# Designing a nanobody against a DUF6265 family protein

The target is a DUF6265 family protein from Alphaproteobacteria, possibly a single domain: MPRPRLLAYAAIAFLACPSAHAGDFDWLTGHWRSEQGSKVSEEMWTNGEGGVYFAVNRSLKDGKTGNFEFIRITTGPDAAYIAQPGGGTPVAFPLVEHSASSAVFLKPDHDYPQKISYVRDGNRLTATISKADGADATSWAWTLVEE

The starting binder is a nanobody: QVQLVESGGGLVQAGGSLRLSCAASGNIRHVYTMGWYRQTPGSQRELVATIWIDRYGGAGNTNYVDSVKGRFTISGDNAKNTVYLQMSSLKPEDTAVYYCNLDPQIFIDADFYDYWGQGTQVTVSS

The predicted pose of the binder on its target:
Amino acid sequence: MPRPRLLAYAAIAFLACPSAHAGDFDWLTGHWRSEQGSKVSEEMWTNGEGGVYFAVNRSLKDGKTGNFEFIRITTGPDAAYIAQPGGGTPVAFPLVEHSASSAVFLKPDHDYPQKISYVRDGNRLTATISKADGADATSWAWTLVEE
Amino acid sequence: QVQLVESGGGLVQAGGSLRLSCAASGNIRHVYTMGWYRQTPGSQRELVATIWIDRYGGAGNTNYVDSVKGRFTISGDNAKNTVYLQMSSLKPEDTAVYYCNLDPQIFIDADFYDYWGQGTQVTVSS
């Protein structure tokens, strides 16, 4: 009984700039919230009308706003996650991978983070930040707020 | 899981200065706030100063109790997982045990307890 030998081909992975179309991140749209005691974490995402998704991340403790961050995701051939912690200098993380419910953004020359990913599962949204190889990962999860 | 080590306390004359340090074991990027509280015997702990830490570990807004505004400054050093309290124009009523506090962020599968240091004595002589 002959078994074919597996020929191992060294596939050279092309470094592609993935593009994104309008609507590709609609799964992010909504008011996402997590609570524990007096602490609240939120992300609020617009739809992608006009080719850009806007968001705010904010933290509350004892009813008072602490940290916030402005965020946007641009679409098209240079799709990116653009972070502005505290409304400061923008840092762009190019899109490297996405699906109907996930997205991965990578900036290997940034100090930290170098990788930002989002995954939606039903009414749960999980964000993870890390180094490019996945080291020093931290994750947050939120629940979709019903209107 | 988090340990806080305070240092920098001691005896100082009124009008003098001290710098307290609090080193955290672990990465303070996962911190919501860090801060300093103080306590005299027979009293509740009093908030002195807080600093907000963003999810990337950067220092954010600060808050102070009115009695220390303009005299005390809280700051952070993310690279050393350390926060500082610079105290100047010290008064005898600033005499207390100073405690470092760490209040962690809400994140997946995390313990949400506040963490406290052991305290460091500050004594201001008249």

The site lies mostly on the target's strands. It includes lysines K39 and K61, glutamates E43 and E69, and nonpolar residues such as P85 and W140. Numbering is sequential along each chain, with no antibody scheme.

All structures and binding changes here are a model's predictions, not laboratory observations. Each trial makes substitutions in the binder and is compared with the reference, the best design so far. Substitutions carry forward only when the reference changes.

## The binder's loops across the strands

Trial 1. Does R29K/I106N/I108V damage the interface?

Prediction: No, binding likely holds, and the start remains the reference. Binder position 29 loses touch with target Y112. Position 106 trades contact with target S34–Q36, K39 and V40 for a backbone hydrogen bond to Q36. Binder V108 lies against target S139 and W140, without isoleucine's backbone bond to S139. These contacts may be dispensable, or the changes may cancel.

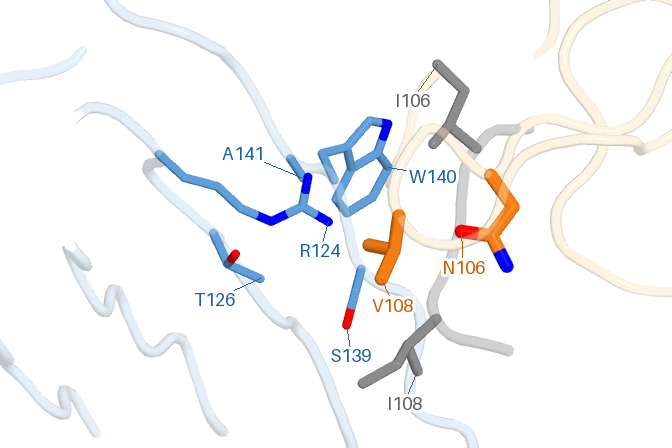
I106N/I108V near target S139, W140 and A141, with the old binder laid onto the new pose, old side chains gray, new ones orange and target residues blue. Each close-up shows one of several predicted models, with close polar atoms joined by dashes; the text counts only contacts that most of the models share.

Trial 2. Suppose D54W/R55M/Y56W/F112Y is present. Does the nanobody become a poorer binder?

Prediction: Yes, a poorer one, which the model cannot place reliably. In the reference, binder R55 forms salt bridges with target E43 and E69, and binder Y56 hydrogen-bonds to E69. Methionine has no charge and tryptophan no hydroxyl, so this acidic patch plausibly loses its partners, though no substitution is isolated.

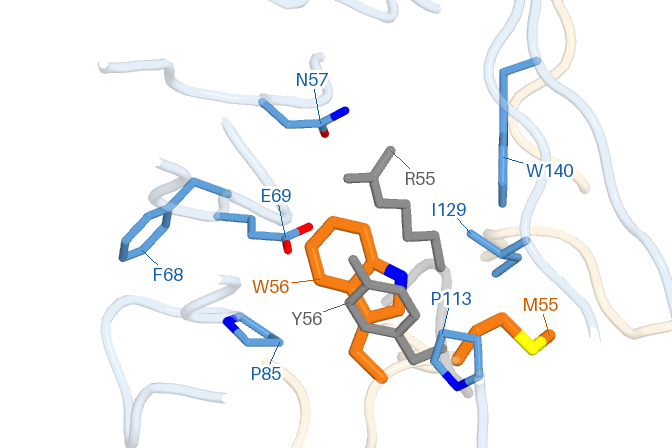
R55M/Y56W laid onto the earlier pose, near target E69, P85 and W140.

Trial 3. Is D103N likely to strengthen binding?

Prediction: No, it probably weakens it, and the pose becomes uncertain. Binder D103 in CDR3 forms salt bridges with target K39 and K61. Asparagine is nearly the same shape but neutral, so this single substitution points to the charge as what matters.

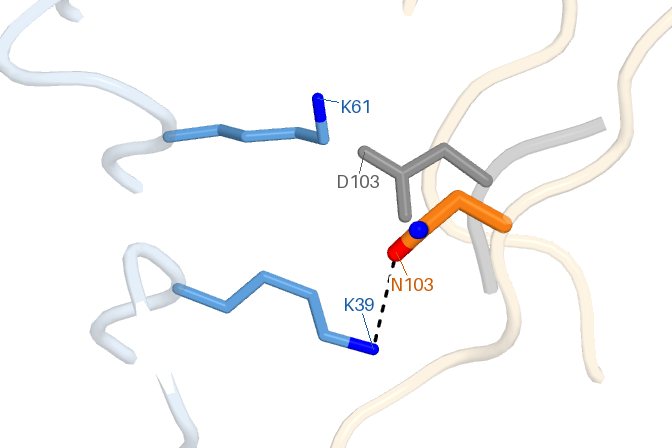
D103N beside target K39 and K61.

Trial 4. What impact does Y32F/Y56G/I108V have on binding strength?

Prediction: Binding strength decreases, and no dependable pose emerges. Phenylalanine cannot repeat binder Y32's hydrogen bonds to the backbone of target V40 and L60. Glycine removes the binder ring lying against target E69, P85, P113 and I129. Either loss could contribute.

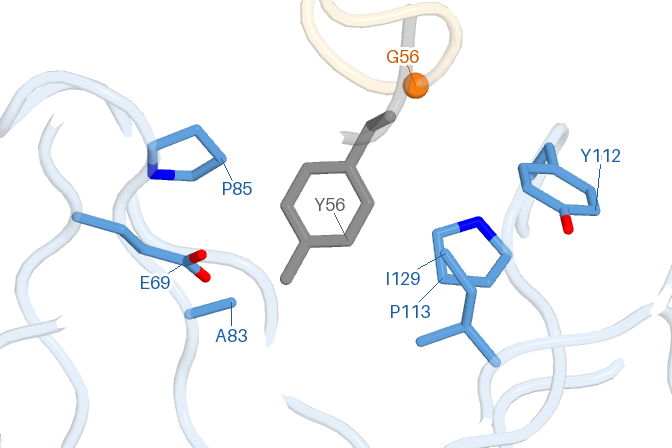
Y56G laid onto the earlier pose, near target E69, P85 and P113.

Trial 5. Would Y32V/I53Q/R55F/I108L harm the interface?

Prediction: Yes, binding likely suffers badly, leaving the binder's placement unresolved. Phenylalanine cannot replace binder R55's charge beside the target's glutamates, and valine offers neither the ring nor the hydroxyl of binder Y32. Both are plausible causes, but the other substitutions may share the blame.

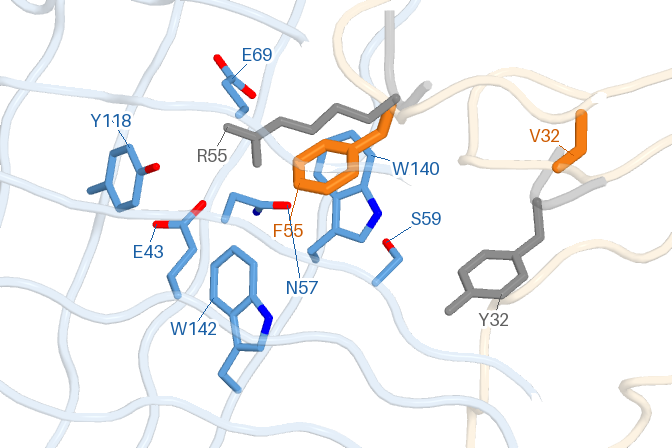
Y32V/R55F laid onto the earlier pose, near target E43, S59 and E69.

## CDR3 and CDR2 around Q36 and N67

Trial 6. With Q105M/I108V/F112E, would the nanobody bind less well?

Prediction: No, it is expected to bind better, and this becomes the reference. Binder M105 rests against target W140, which glutamine only grazed, and a flexible nonpolar chain suits that ring. Binder V108 keeps contact with target A141 but loses S139. Binder E112 only brushes target Q36 and K39, although its charge may suit the lysine. The gain belongs to the combination.

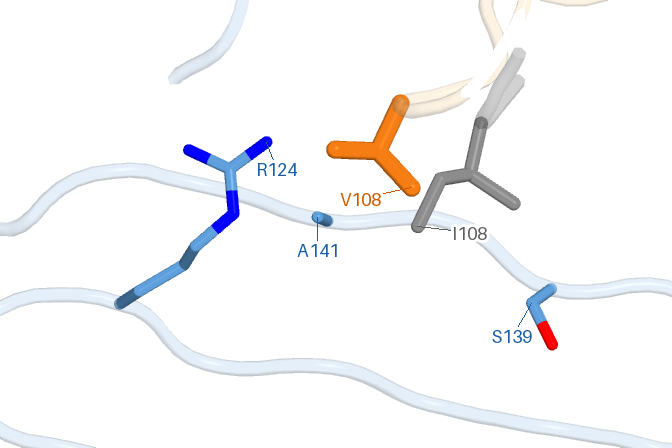
I108V near target R124, S139 and A141.

Trial 7. Is I53T/D54N/G57N/I106N likely to tighten binding?

Prediction: Yes, likely, and the reference takes on all these substitutions. Binder T53 keeps the backbone hydrogen bond to target N67, while the new asparagines touch the target only lightly, position 106 giving up Q36 and K39. Elsewhere, binder H30 gains a hydrogen bond to target D136, and binder Y56 reaches target A83. The benefit may come indirectly, from how the loops settle.

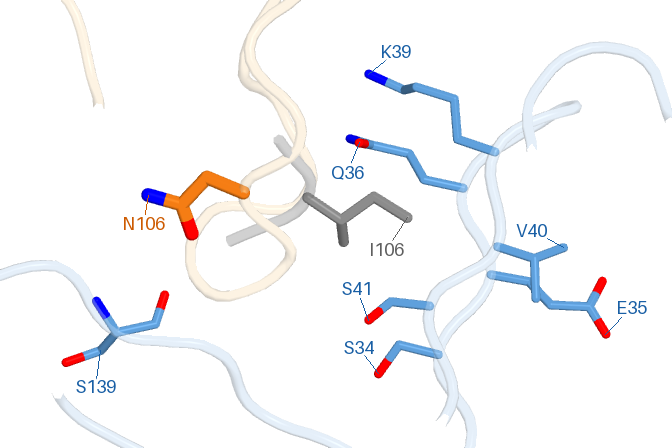
I106N near target Q36, K39 and S139.

Trial 8. How does Y56S/F107W/D109S/E112D affect binding strength?

Prediction: Binding strength decreases. Binder D112 gains a salt bridge to target K39, binder S109 a backbone bond to target Q36, and binder W107 reaches target W140 while leaving S34 and E35. However, binder S56 makes just a backbone bond to target H110, where tyrosine covered E69, A83, P85, F93 and P113. The binder's framework also loses contact with target T65 and G66. The new polar bonds apparently cannot offset these losses.

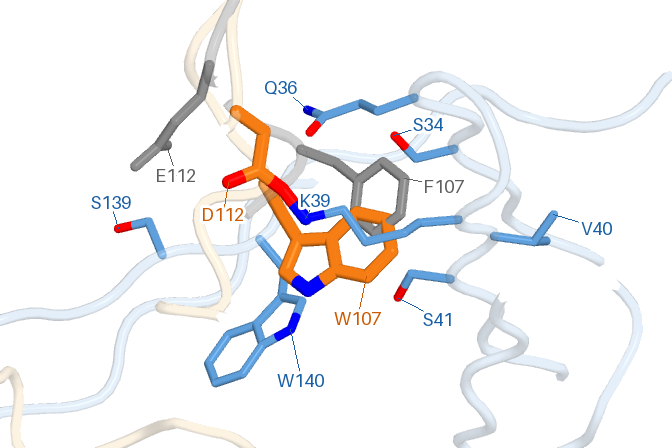
F107W/E112D near target Q36, K39 and W140.

## CDR1 and the surfaces flanking W140

Trial 9. Does V31T damage the interface?

Prediction: Yes, binding likely suffers greatly. Binder V31 in CDR1 sits against target W140, which threonine hardly reaches. Binder Y56 also loses target F93, and binder N61 loses target G66. Threonine has valine's branched shape with an added polarity that may be unwelcome here, but the local contacts do not explain so large a drop.

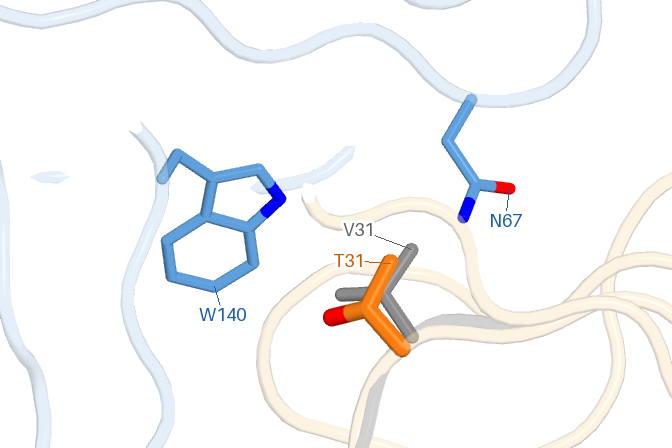
V31T near target N67 and W140.

Trial 10. Suppose the binder carries V31L/F107L/D109R. Is it a poorer binder?

Prediction: Yes, a much poorer one. Binder L31 still meets target W140, and binder R109 only skims target Q36. Binder L107 retains target K39 and S41, whereas phenylalanine also covered S34–Q36 and V40. In CDR2, the binder's hydrogen bonds to target N67 and Y81 disappear. Reduced coverage and a disturbed CDR2 may both contribute.

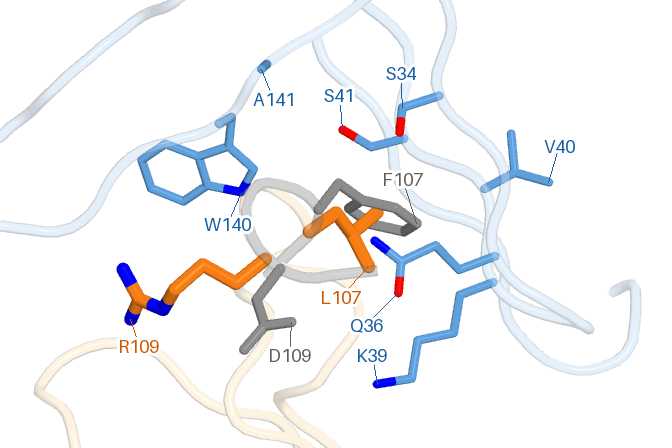
F107L/D109R near target Q36, K39 and S41.

Trial 11. Is W52Y/Y56R/D103E/E112D likely to strengthen binding?

Prediction: No, it probably weakens it sharply, with no trustworthy pose. Binder W52 spans target S59–K61, G66 and N67, and tyrosine offers less surface. Arginine puts charge into binder Y56's largely nonpolar niche, and glutamate lengthens the acid serving target K39 and K61. These possible costs cannot be separated.

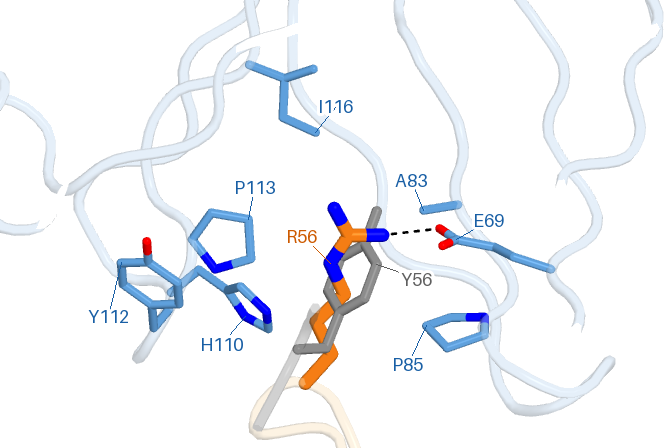
Y56R near target E69, P85 and P113.

Trial 12. What does N54S/R55L/P104L/D109F do to binding strength?

Prediction: Binding strength falls steeply, and the model settles on no clear arrangement. Binder positions 54, 104 and 109 have little or no target contact in the reference. That makes the loss of binder R55's salt bridges to target E43 and E69 the leading suspect, although removing a proline could also reshape CDR3.

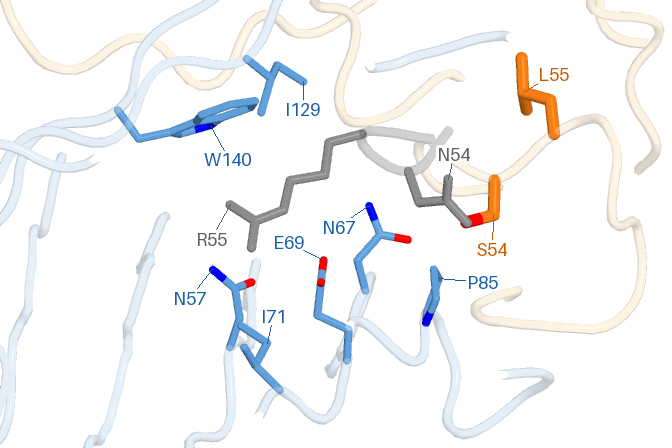
N54S/R55L laid onto the earlier pose, near target N67, E69 and W140.

Trial 13. Would V31G harm the interface?

Prediction: No, it likely benefits binding, and the variant becomes the reference. Binder G31 gives up target W140 and merely grazes N67, so added contact does not explain the gain. Since threonine fares badly and leucine appears in a losing combination, CDR1 may prefer minimal bulk or glycine's backbone freedom here.

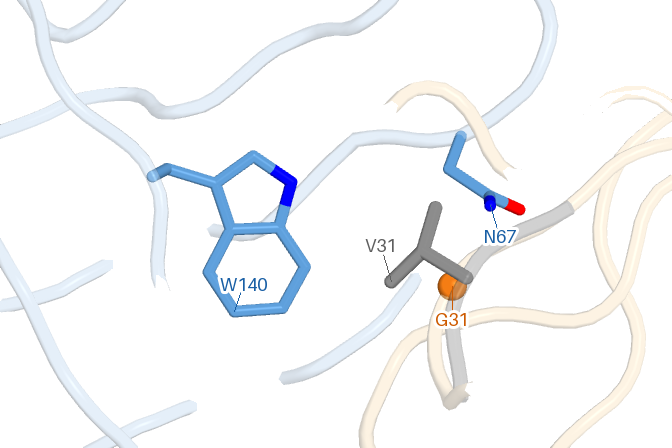
V31G near target N67 and W140.

## From the target's lysines to N67

Trial 14. With D103Y/N106L/D114S, does the nanobody become a poorer binder?

Prediction: Yes, a far poorer one, whose pose is in doubt. Binder D103 pairs with target K39 and K61, and binder D114 now also pairs with K61. Removing both acids probably accounts for much of the loss, consistent with D103N. Binder N106 has only marginal contact with target S139 to lose.

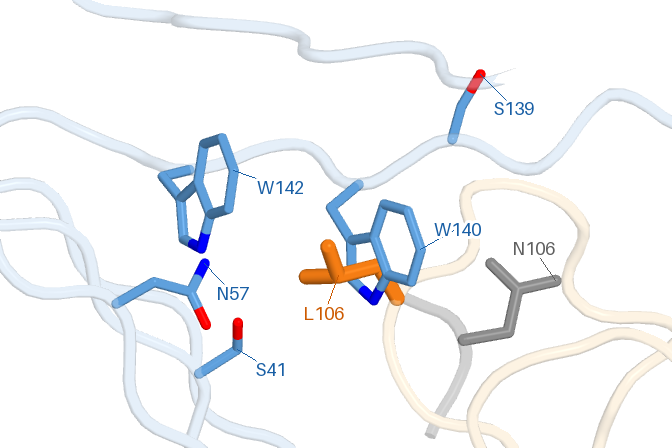
N106L laid onto the earlier pose, near target S41, S139 and W140.

Trial 15. Is N54S likely to tighten binding?

Prediction: No, it probably weakens it. Binder N54 now lies against target N67, which the shorter serine scarcely reaches. Binder N61 also loses its backbone hydrogen bond to target G66. Asparagine's extra length may help seat CDR2 along this strand.

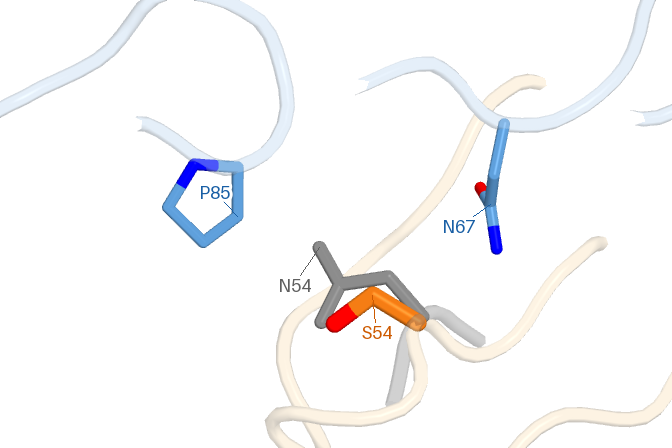
N54S near target N67 and P85.

Trial 16. What impact does Y32R have on binding strength?

Prediction: Binding strength decreases greatly. Binder Y32 by now only brushes target N67, whereas arginine hydrogen-bonds to target S59 and contacts W140. CDR3 gains backbone bonds too. But binder H30 loses target D136, and binder R55 loses target W140. The long, charged side chain may displace contacts worth more than those it adds.

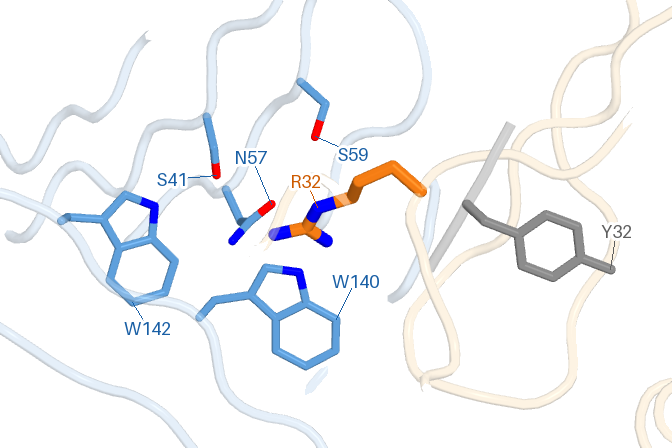
Y32R near target S41, S59 and W140.

Trial 17. Does R29Q/Y56R/F107L damage the interface?

Prediction: Yes, binding likely suffers severely, and the binder cannot be placed with confidence. Binder R29 makes only glancing contact with target T138. The likelier cost is removing the binder's rings at 56 and 107, which cover the target around P85 and K39 respectively.

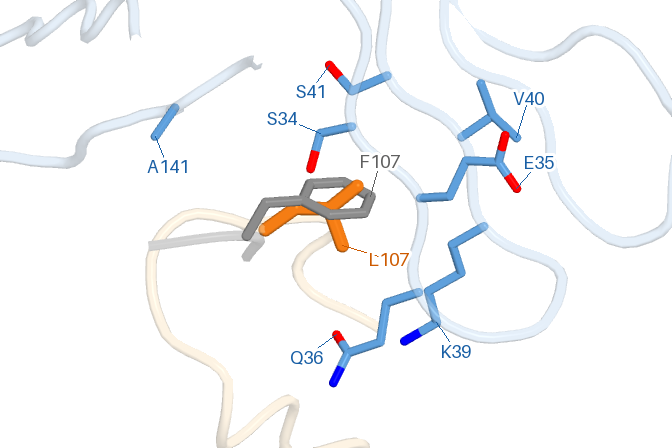
F107L near target Q36, K39 and S41.

## The whole interface

The best design comes from trial 13 and carries V31G/I53T/D54N/G57N/Q105M/I106N/I108V/F112E. It is predicted to bind far better than the start, with moderate confidence in its modelled interface.

Its sequence is: QVQLVESGGGLVQAGGSLRLSCAASGNIRHGYTMGWYRQTPGSQRELVATIWTNRYNGAGNTNYVDSVKGRFTISGDNAKNTVYLQMSSLKPEDTAVYYCNLDPMNFVDADEYDYWGQGTQVTVSS

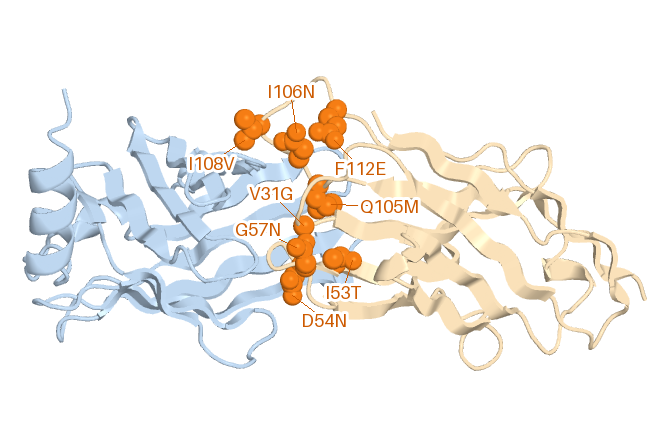
The final complex, with the target pale blue, the binder pale orange and side chains that differ from the start as orange spheres.

The predictions favor matching the target's charged patches: binder R55 against target E43 and E69, and binder D103, supported by D114, at the lysines K39 and K61. They also favor broad aromatic side chains, with binder W52 near target K61 and N67, binder Y56 over target P85 and F93, and binder F107 across target S34–Q36 and K39–S41. The evidence for R55, D114 and these rings comes from combined substitutions, so it is less direct than that for D103.

Single substitutions favor glycine at binder position 31, asparagine over serine at 54, and tyrosine over arginine at 32. The predictions argue against neutralizing the charged anchors, shrinking the rings, placing threonine at 31, or adding polar contacts at the expense of those already seating the loops.